# Editing an antibody Fv against TnpV

The target is the TnpV protein from Eubacteriales.

Target sequence: MGNPEENRNRTGKGTGEIPDLKLTARTDRFIGKYGRMREIYLREHEPVFYSRLVLDEKIYPYLIETEQKVQERMDHILPELMEEAGIQEGGKYSNSTDWIERMEKLRRAAEKQAVRELVYC

Starting Fv: VH: QVQLQQSGPRLVRPSQTLSLTCAISGDSVSTRGNAWSWIRQSPSRGLEWLGRTYYDTRWWNDYAVSVKSRITVNPDTSRNQFTLQLNSVTPEDTALYYCARSDDRFNEDYFDYWGQGTLVTVSS VL: QSALTQPASVSGSPGQSITISCTGTSSDVGNLNDVSWYQQHPDKAPKVLLYDVSKRPSGVSSRFSGSKSGNTASLTISGLQAEDQADYHCSSEARMLTLVFGGGTKLTVL

Predicted structure:
């Protein structure tokens, strides 16, 4: 009978020991759009932390984790925005053009919020 | 219904901090989804968005790259207002300053309400 | 050196249509996302005419229309009237959740 609860507070820049060394074996993950955005932000605004990640060979795992967190966060935010906007699947406006445009705006809003929280911090 | 009323000094000496206040009526500074911006206007640069604050779970800020090292935009929920601080000003910061509201929640941002404008001169 | 370029001035006669352009000049604005247009009369704060390229807020005349092609957005004013004489500003979303304005266009109605 294991203990499923493990309380990990935030990890990341300036919080102490950098996690696991960079391993080339994480080939089934990718940096992606948001990982690349995070790298650009770090080089421009947190160059000391960026350099430390590079020197410790942890930059790639860090950026891959950022990409995953952003994707997960967006998946959480989007339903909340749909509810607040009154948009539901198969709503009374089933016109594909209007619905597609509204959904694209909500996806963009979720992206902006997730990027604020996880990329530009 | 929504009104934005600006206040603050109109003359600031170089190297000092420019501070302006925008008081809000008809809405709350903490309304989720609304963002509160400072925008300035000068003959040489036209309109220039400086930065914003808004509340969503916590307070967030976005700042223009040109002023990011010197700017702070703060909400004040107890007085229902928000402020601009621009540090280390030079004569290039002389401009007509506006506060403005936008809707950032559903990505429909435009500035629907503006303050009356405050002409700030930076001069010795 | 704005990332958005507008002509400094345009003119037209009453009843004509005129178009004001807004062109992205850097990767900071890309192909122009979330373009808005503002009208500003002398000694007044700007007033929004269009947002999200072509949408009009309530109370804005249908004489104002907007479009975008590539990295250029356009404001068109049909049926030009004397009261349309003003400055016109475009804005676009920019990199890192920022926003930029164009340099502005002075419209003269002859």

The site is mostly helical. Target Lys105, Arg108, Lys112 and Arg116 form a basic stretch that meets acidic antibody residues, while target Glu44, Glu80 and Glu84 pair with antibody arginines. Target Leu81, Ala85, Leu106 and Tyr120 offer nonpolar surface.

Antibody residues are marked HC (heavy chain) or LC (light chain) and numbered sequentially along each chain. Every structure and binding verdict here comes from computation, with no experiment behind it.

## Trial 1: HC Trp60

Changing HC tryptophan 60 to phenylalanine makes the design more likely to bind, by the model, and it becomes the current lead. Both rings lie against target Arg116 and Glu117 from CDR-H2. Elsewhere, HC Phe106 gains contact with target Leu81, and HC Asn107 with target Ala109. The smaller ring may let the heavy chain settle closer.

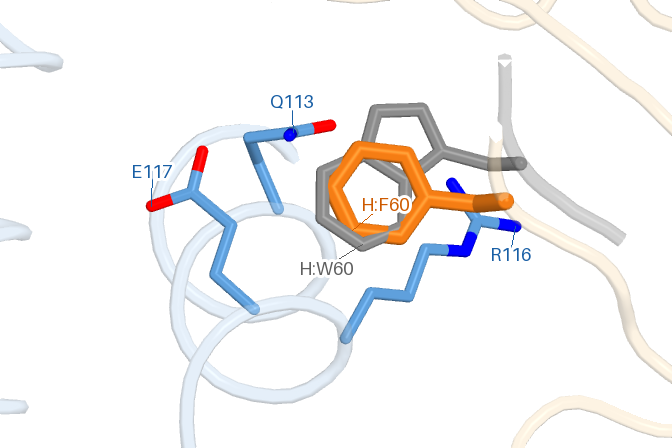
HC tryptophan 60 (gray) to phenylalanine (orange), with target Gln113, Arg116 and Glu117 in blue. Only one of the repeated predictions is pictured each time, with dashes for its possible hydrogen bonds; a bond that most other predictions lack is treated as absent in the text.

## Trial 2: HC Arg105

HC arginine 105 to leucine leaves the design far less likely to bind than the current lead, by the model. This CDR-H3 arginine rests against target Leu81 and forms a salt bridge with Glu84. Leucine offers nonpolar surface but no charge, and the variant cannot be placed reliably. Arginine stays.

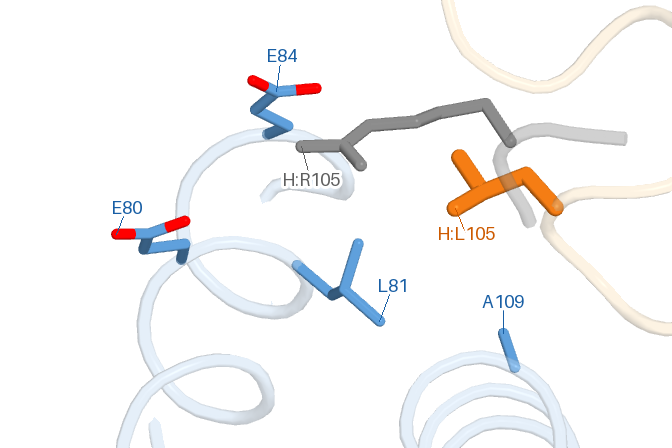
HC arginine 105 to leucine, with target Glu80, Leu81, Glu84 and Ala109.

## Trial 3: HC Arg105

With HC arginine 105 to aspartate, predicted binding is also far less likely, and the edit is dropped. No dependable pose emerges. Putting an acid where arginine pairs with target Glu84 plausibly turns attraction into repulsion.

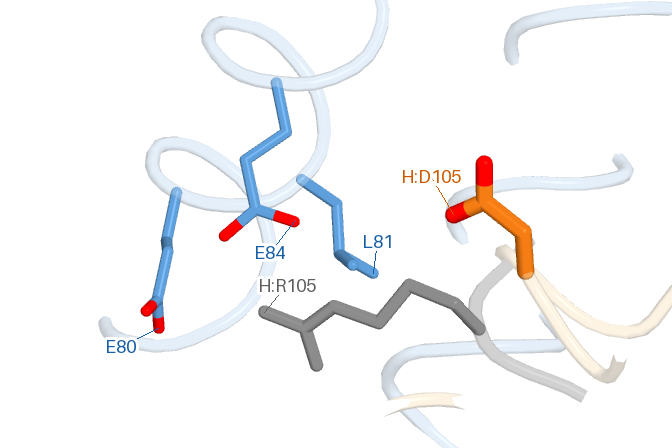
HC arginine 105 to aspartate, overlaid on the earlier pose with target Glu80, Leu81 and Glu84.

## Trial 4: HC Arg105

The edit of HC arginine 105 to tyrosine likewise makes binding far less likely in the model. The pose is again uncertain, and arginine remains. Since aliphatic, acidic and aromatic replacements all fare badly, positive charge or flexible reach probably suits this acidic neighborhood.

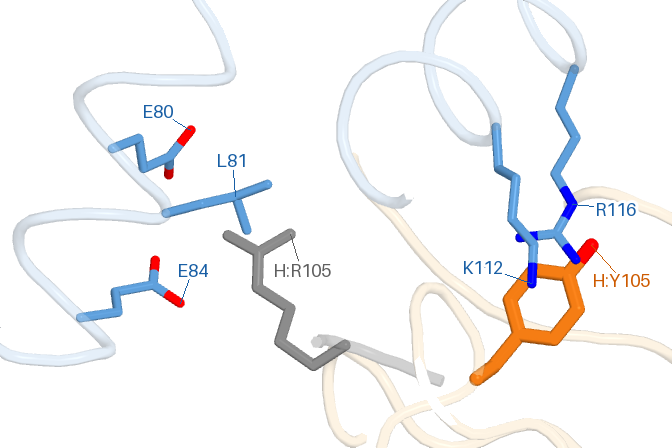
HC arginine 105 to tyrosine, overlaid on the earlier pose with target Glu80, Leu81, Glu84, Lys112 and Arg116.

## Trial 5: HC Phe60

HC phenylalanine 60 to asparagine gives a design that the model finds far less likely to bind, so phenylalanine stays. The new contacts cannot be trusted, but a small amide presumably cannot replace a ring's broad surface against target Arg116 and Glu117.

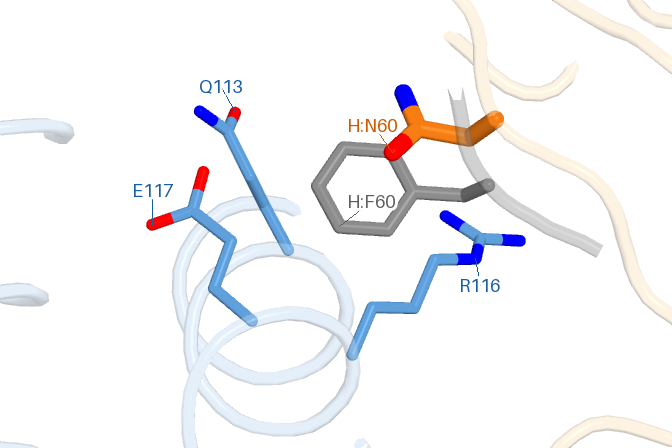
HC phenylalanine 60 to asparagine, with target Gln113, Arg116 and Glu117.

## Trial 6: HC Glu108

After HC glutamate 108 to alanine, the design is less likely to bind, by the model, and is set aside. Either side chain only grazes target Lys105. However, HC Phe106 loses contact with target Glu84, and HC Asn107 loses its backbone hydrogen bond to target Lys105 and its contact with Ala109. The glutamate may help position its CDR-H3 neighbors.

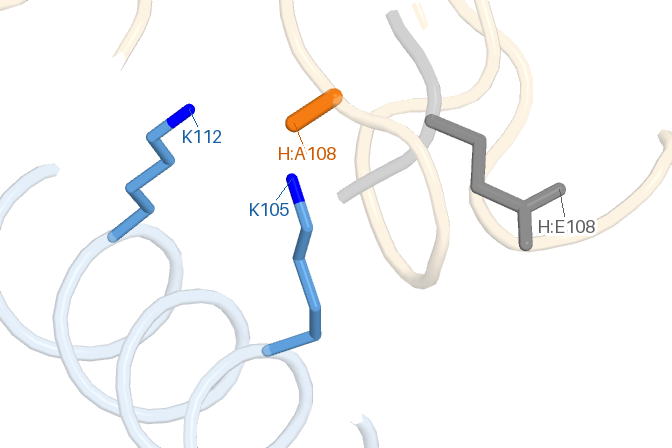
HC glutamate 108 to alanine, with target Lys105 and Lys112.

## Trial 7: HC Arg32 and Phe60

Together, HC arginine 32 to lysine and HC phenylalanine 60 to tryptophan lower the predicted likelihood of binding. Neither is kept. In CDR-H1, the lysine pairs with target Glu84 where arginine pairs with Glu80. Tryptophan retains the contacts with target Arg116 and Glu117. Trial 1 suggests that the larger ring contributes to the decline, but the lysine's own effect is unknown.

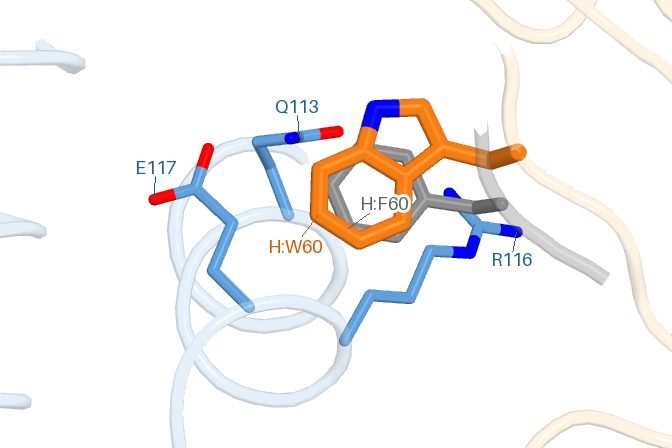
HC phenylalanine 60 to tryptophan, with target Gln113, Arg116 and Glu117.

## Trial 8: HC Tyr54

HC tyrosine 54 to isoleucine makes binding more likely, by the model, and this variant becomes the current lead. Isoleucine keeps tyrosine's contact with target Arg116 but gives up the hydrogen bond to it. Nearby, HC Thr57 gains a hydrogen bond to target Glu117, so a more compact side chain may let CDR-H2 sit better.

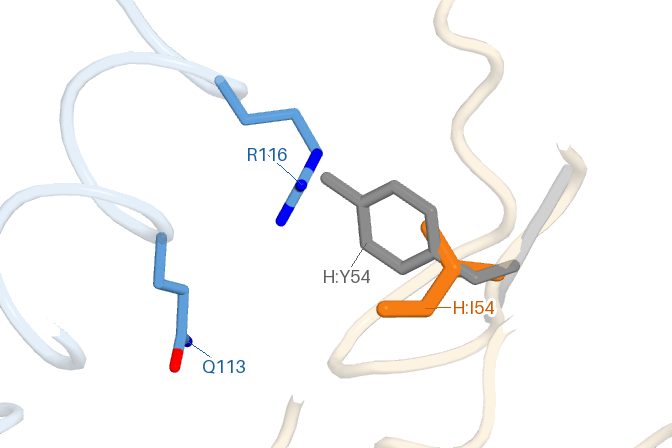
HC tyrosine 54 to isoleucine, with target Gln113 and Arg116.

## Trial 9: LC Glu93 and Leu97

Combining LC glutamate 93 to tryptophan with LC leucine 97 to methionine makes modelled binding far less likely, and both edits are discarded. In the current lead's CDR-L3, the glutamate bridges target Arg108 and Lys112, while the leucine nestles among target Lys112, Val115, Arg116 and Tyr120. The variant has no reliable placement. Lost charge pairing is a plausible cause, though the two effects cannot be separated.

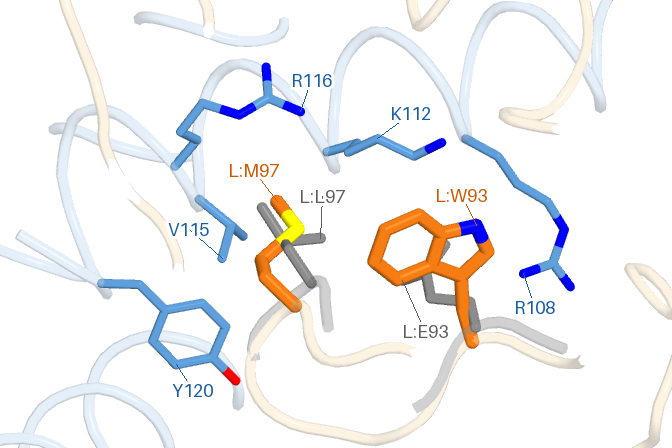
LC glutamate 93 to tryptophan and leucine 97 to methionine, with target Arg108, Lys112, Val115, Arg116 and Tyr120.

## Trial 10: HC Asp104 and LC Met96

With HC aspartate 104 to glutamate and LC methionine 96 to proline, the design is far less likely to bind, by the model. The current lead stands. The longer CDR-H3 acid keeps the salt bridge to target Arg116 but loses the one to Lys112. In CDR-L3, methionine lies against target Ile40, Tyr41, His45 and Tyr120, whereas proline merely brushes Met37, Lys112 and Tyr120. HC Phe106 also loses contact with target Leu81. Either edit could be responsible.

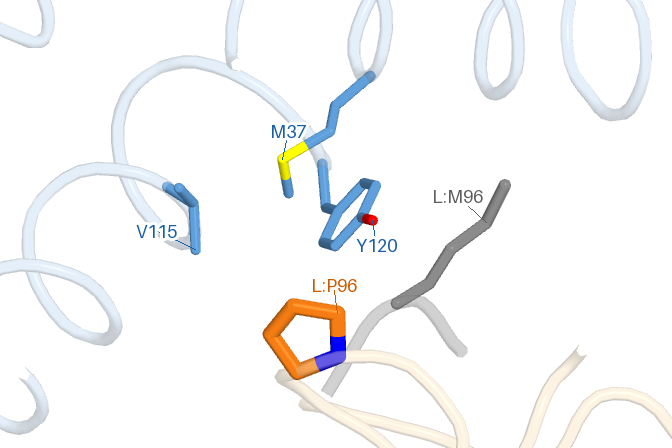
LC methionine 96 to proline, with the old binder overlaid on the new pose beside target Met37, Val115 and Tyr120.

## Trial 11: HC Asp56 and Thr57

HC aspartate 56 to leucine and HC threonine 57 to serine jointly make predicted binding more likely, and both enter the current lead. Leucine stays against target Gln113 without aspartate's hydrogen bond, and serine preserves the hydrogen bond to target Glu117.

Meanwhile, HC Ile54 loses contact with target Arg116, and HC Arg105 loses its salt bridge to target Glu84 and its hydrogen bond to Gln113. These contacts do not explain the gain. They also caution against attributing that arginine's value to one salt bridge.

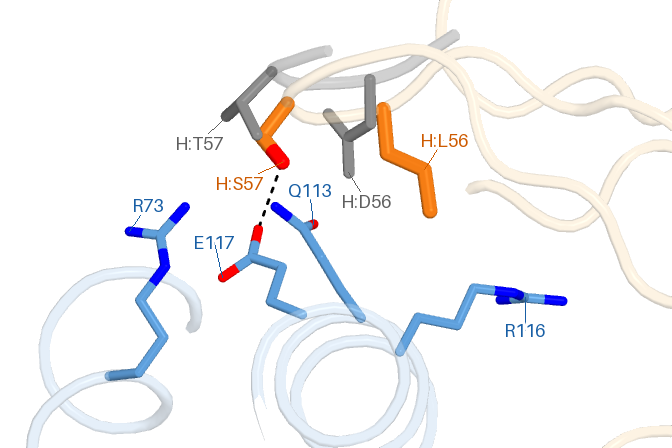
HC aspartate 56 to leucine and threonine 57 to serine, with target Arg73, Gln113, Arg116 and Glu117.

## Trial 12: HC Phe106

Changing HC phenylalanine 106 to tyrosine leaves the design about as likely to bind, by the model, so phenylalanine stays. Both rings contact target Glu84, Ala85 and Leu106, and the hydroxyl adds a hydrogen bond to Glu84. That bond may only repay the cost of stripping water from its partners.

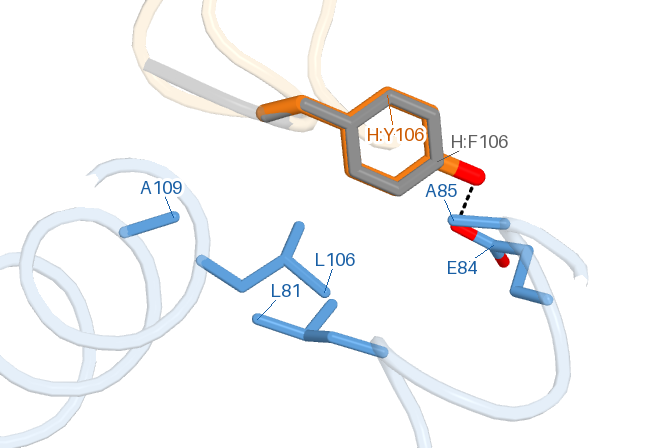
HC phenylalanine 106 to tyrosine, with target Leu81, Glu84, Ala85, Leu106 and Ala109.

## Trial 13: HC Asn107

HC asparagine 107 to glutamine leaves the predicted likelihood of binding essentially unchanged and is not adopted. Asparagine lies against target Lys105, Arg108 and Ala109, with a backbone hydrogen bond to Lys105 and a hydrogen bond to Lys112. Glutamine makes no lasting contact. LC Met96 gains contact with target Ile40, while HC Phe106 loses target Glu84. The contacts do not readily explain this tolerance.

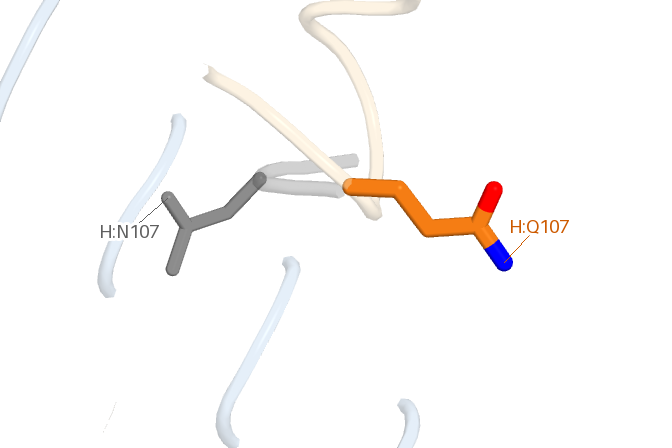
HC asparagine 107 to glutamine, with the old binder overlaid on the new pose and no target residue close enough to draw.

## Trial 14: HC Asn107

With HC asparagine 107 to tryptophan, the model again finds binding about equally likely, and asparagine is retained. The ring trades asparagine's partners for target Ala85, Ile87 and Arg102. HC Arg105 regains target Leu81 and the Glu84 salt bridge, while HC Phe106 loses contact with that glutamate. Gains and losses may cancel.

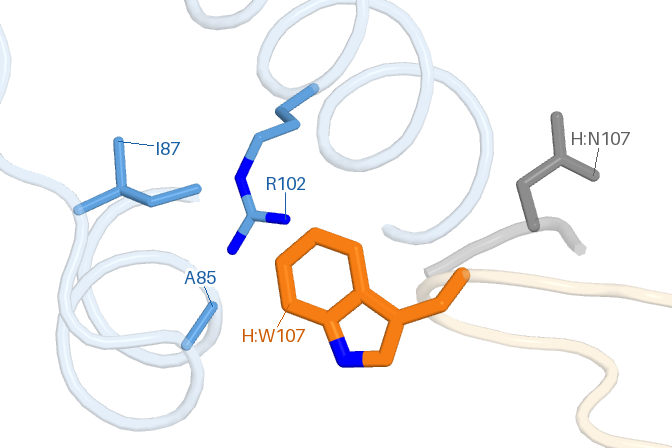
HC asparagine 107 to tryptophan, with the old binder overlaid on the new pose beside target Ala85, Ile87 and Arg102.

## The final design

The best design is the lead from trial 11, which is far more likely to bind than the start, by the model. Its edits all lie in CDR-H2: HC tyrosine 54 to isoleucine, aspartate 56 to leucine, threonine 57 to serine and tryptophan 60 to phenylalanine.

Final Fv: VH: QVQLQQSGPRLVRPSQTLSLTCAISGDSVSTRGNAWSWIRQSPSRGLEWLGRTIYLSRWFNDYAVSVKSRITVNPDTSRNQFTLQLNSVTPEDTALYYCARSDDRFNEDYFDYWGQGTLVTVSS VL: QSALTQPASVSGSPGQSITISCTGTSSDVGNLNDVSWYQQHPDKAPKVLLYDVSKRPSGVSSRFSGSKSGNTASLTISGLQAEDQADYHCSSEARMLTLVFGGGTKLTVL

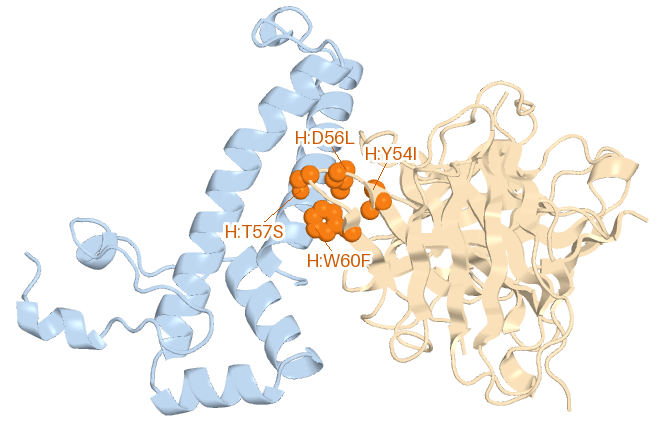
The final complex, with the target pale blue, the binder pale orange and side chains that differ from the start as orange spheres.

## What TnpV wants from a binder

The predictions favor acids facing the target's basic stretch: HC Asp62 and Asp104, and LC Asp52 and Glu93. Arginines at HC 32, HC 105 and LC 95 complement its acidic patches. Nonpolar contact comes from LC Met96 and Leu97 around target Tyr120, and from phenylalanine or tyrosine at HC 106.

In CDR-H2, the model prefers a ring at HC 60, with phenylalanine ahead of tryptophan, along with isoleucine at HC 54 and the leucine and serine pair at HC 56 and 57. HC 107 tolerates both glutamine and tryptophan.

The predictions argue against replacing HC Arg105, putting a small polar residue at HC 60, or trimming HC Glu108 to alanine. They also disfavor LC Trp93 with LC Met97, and HC Glu104 with LC Pro96, though these are tested only as pairs.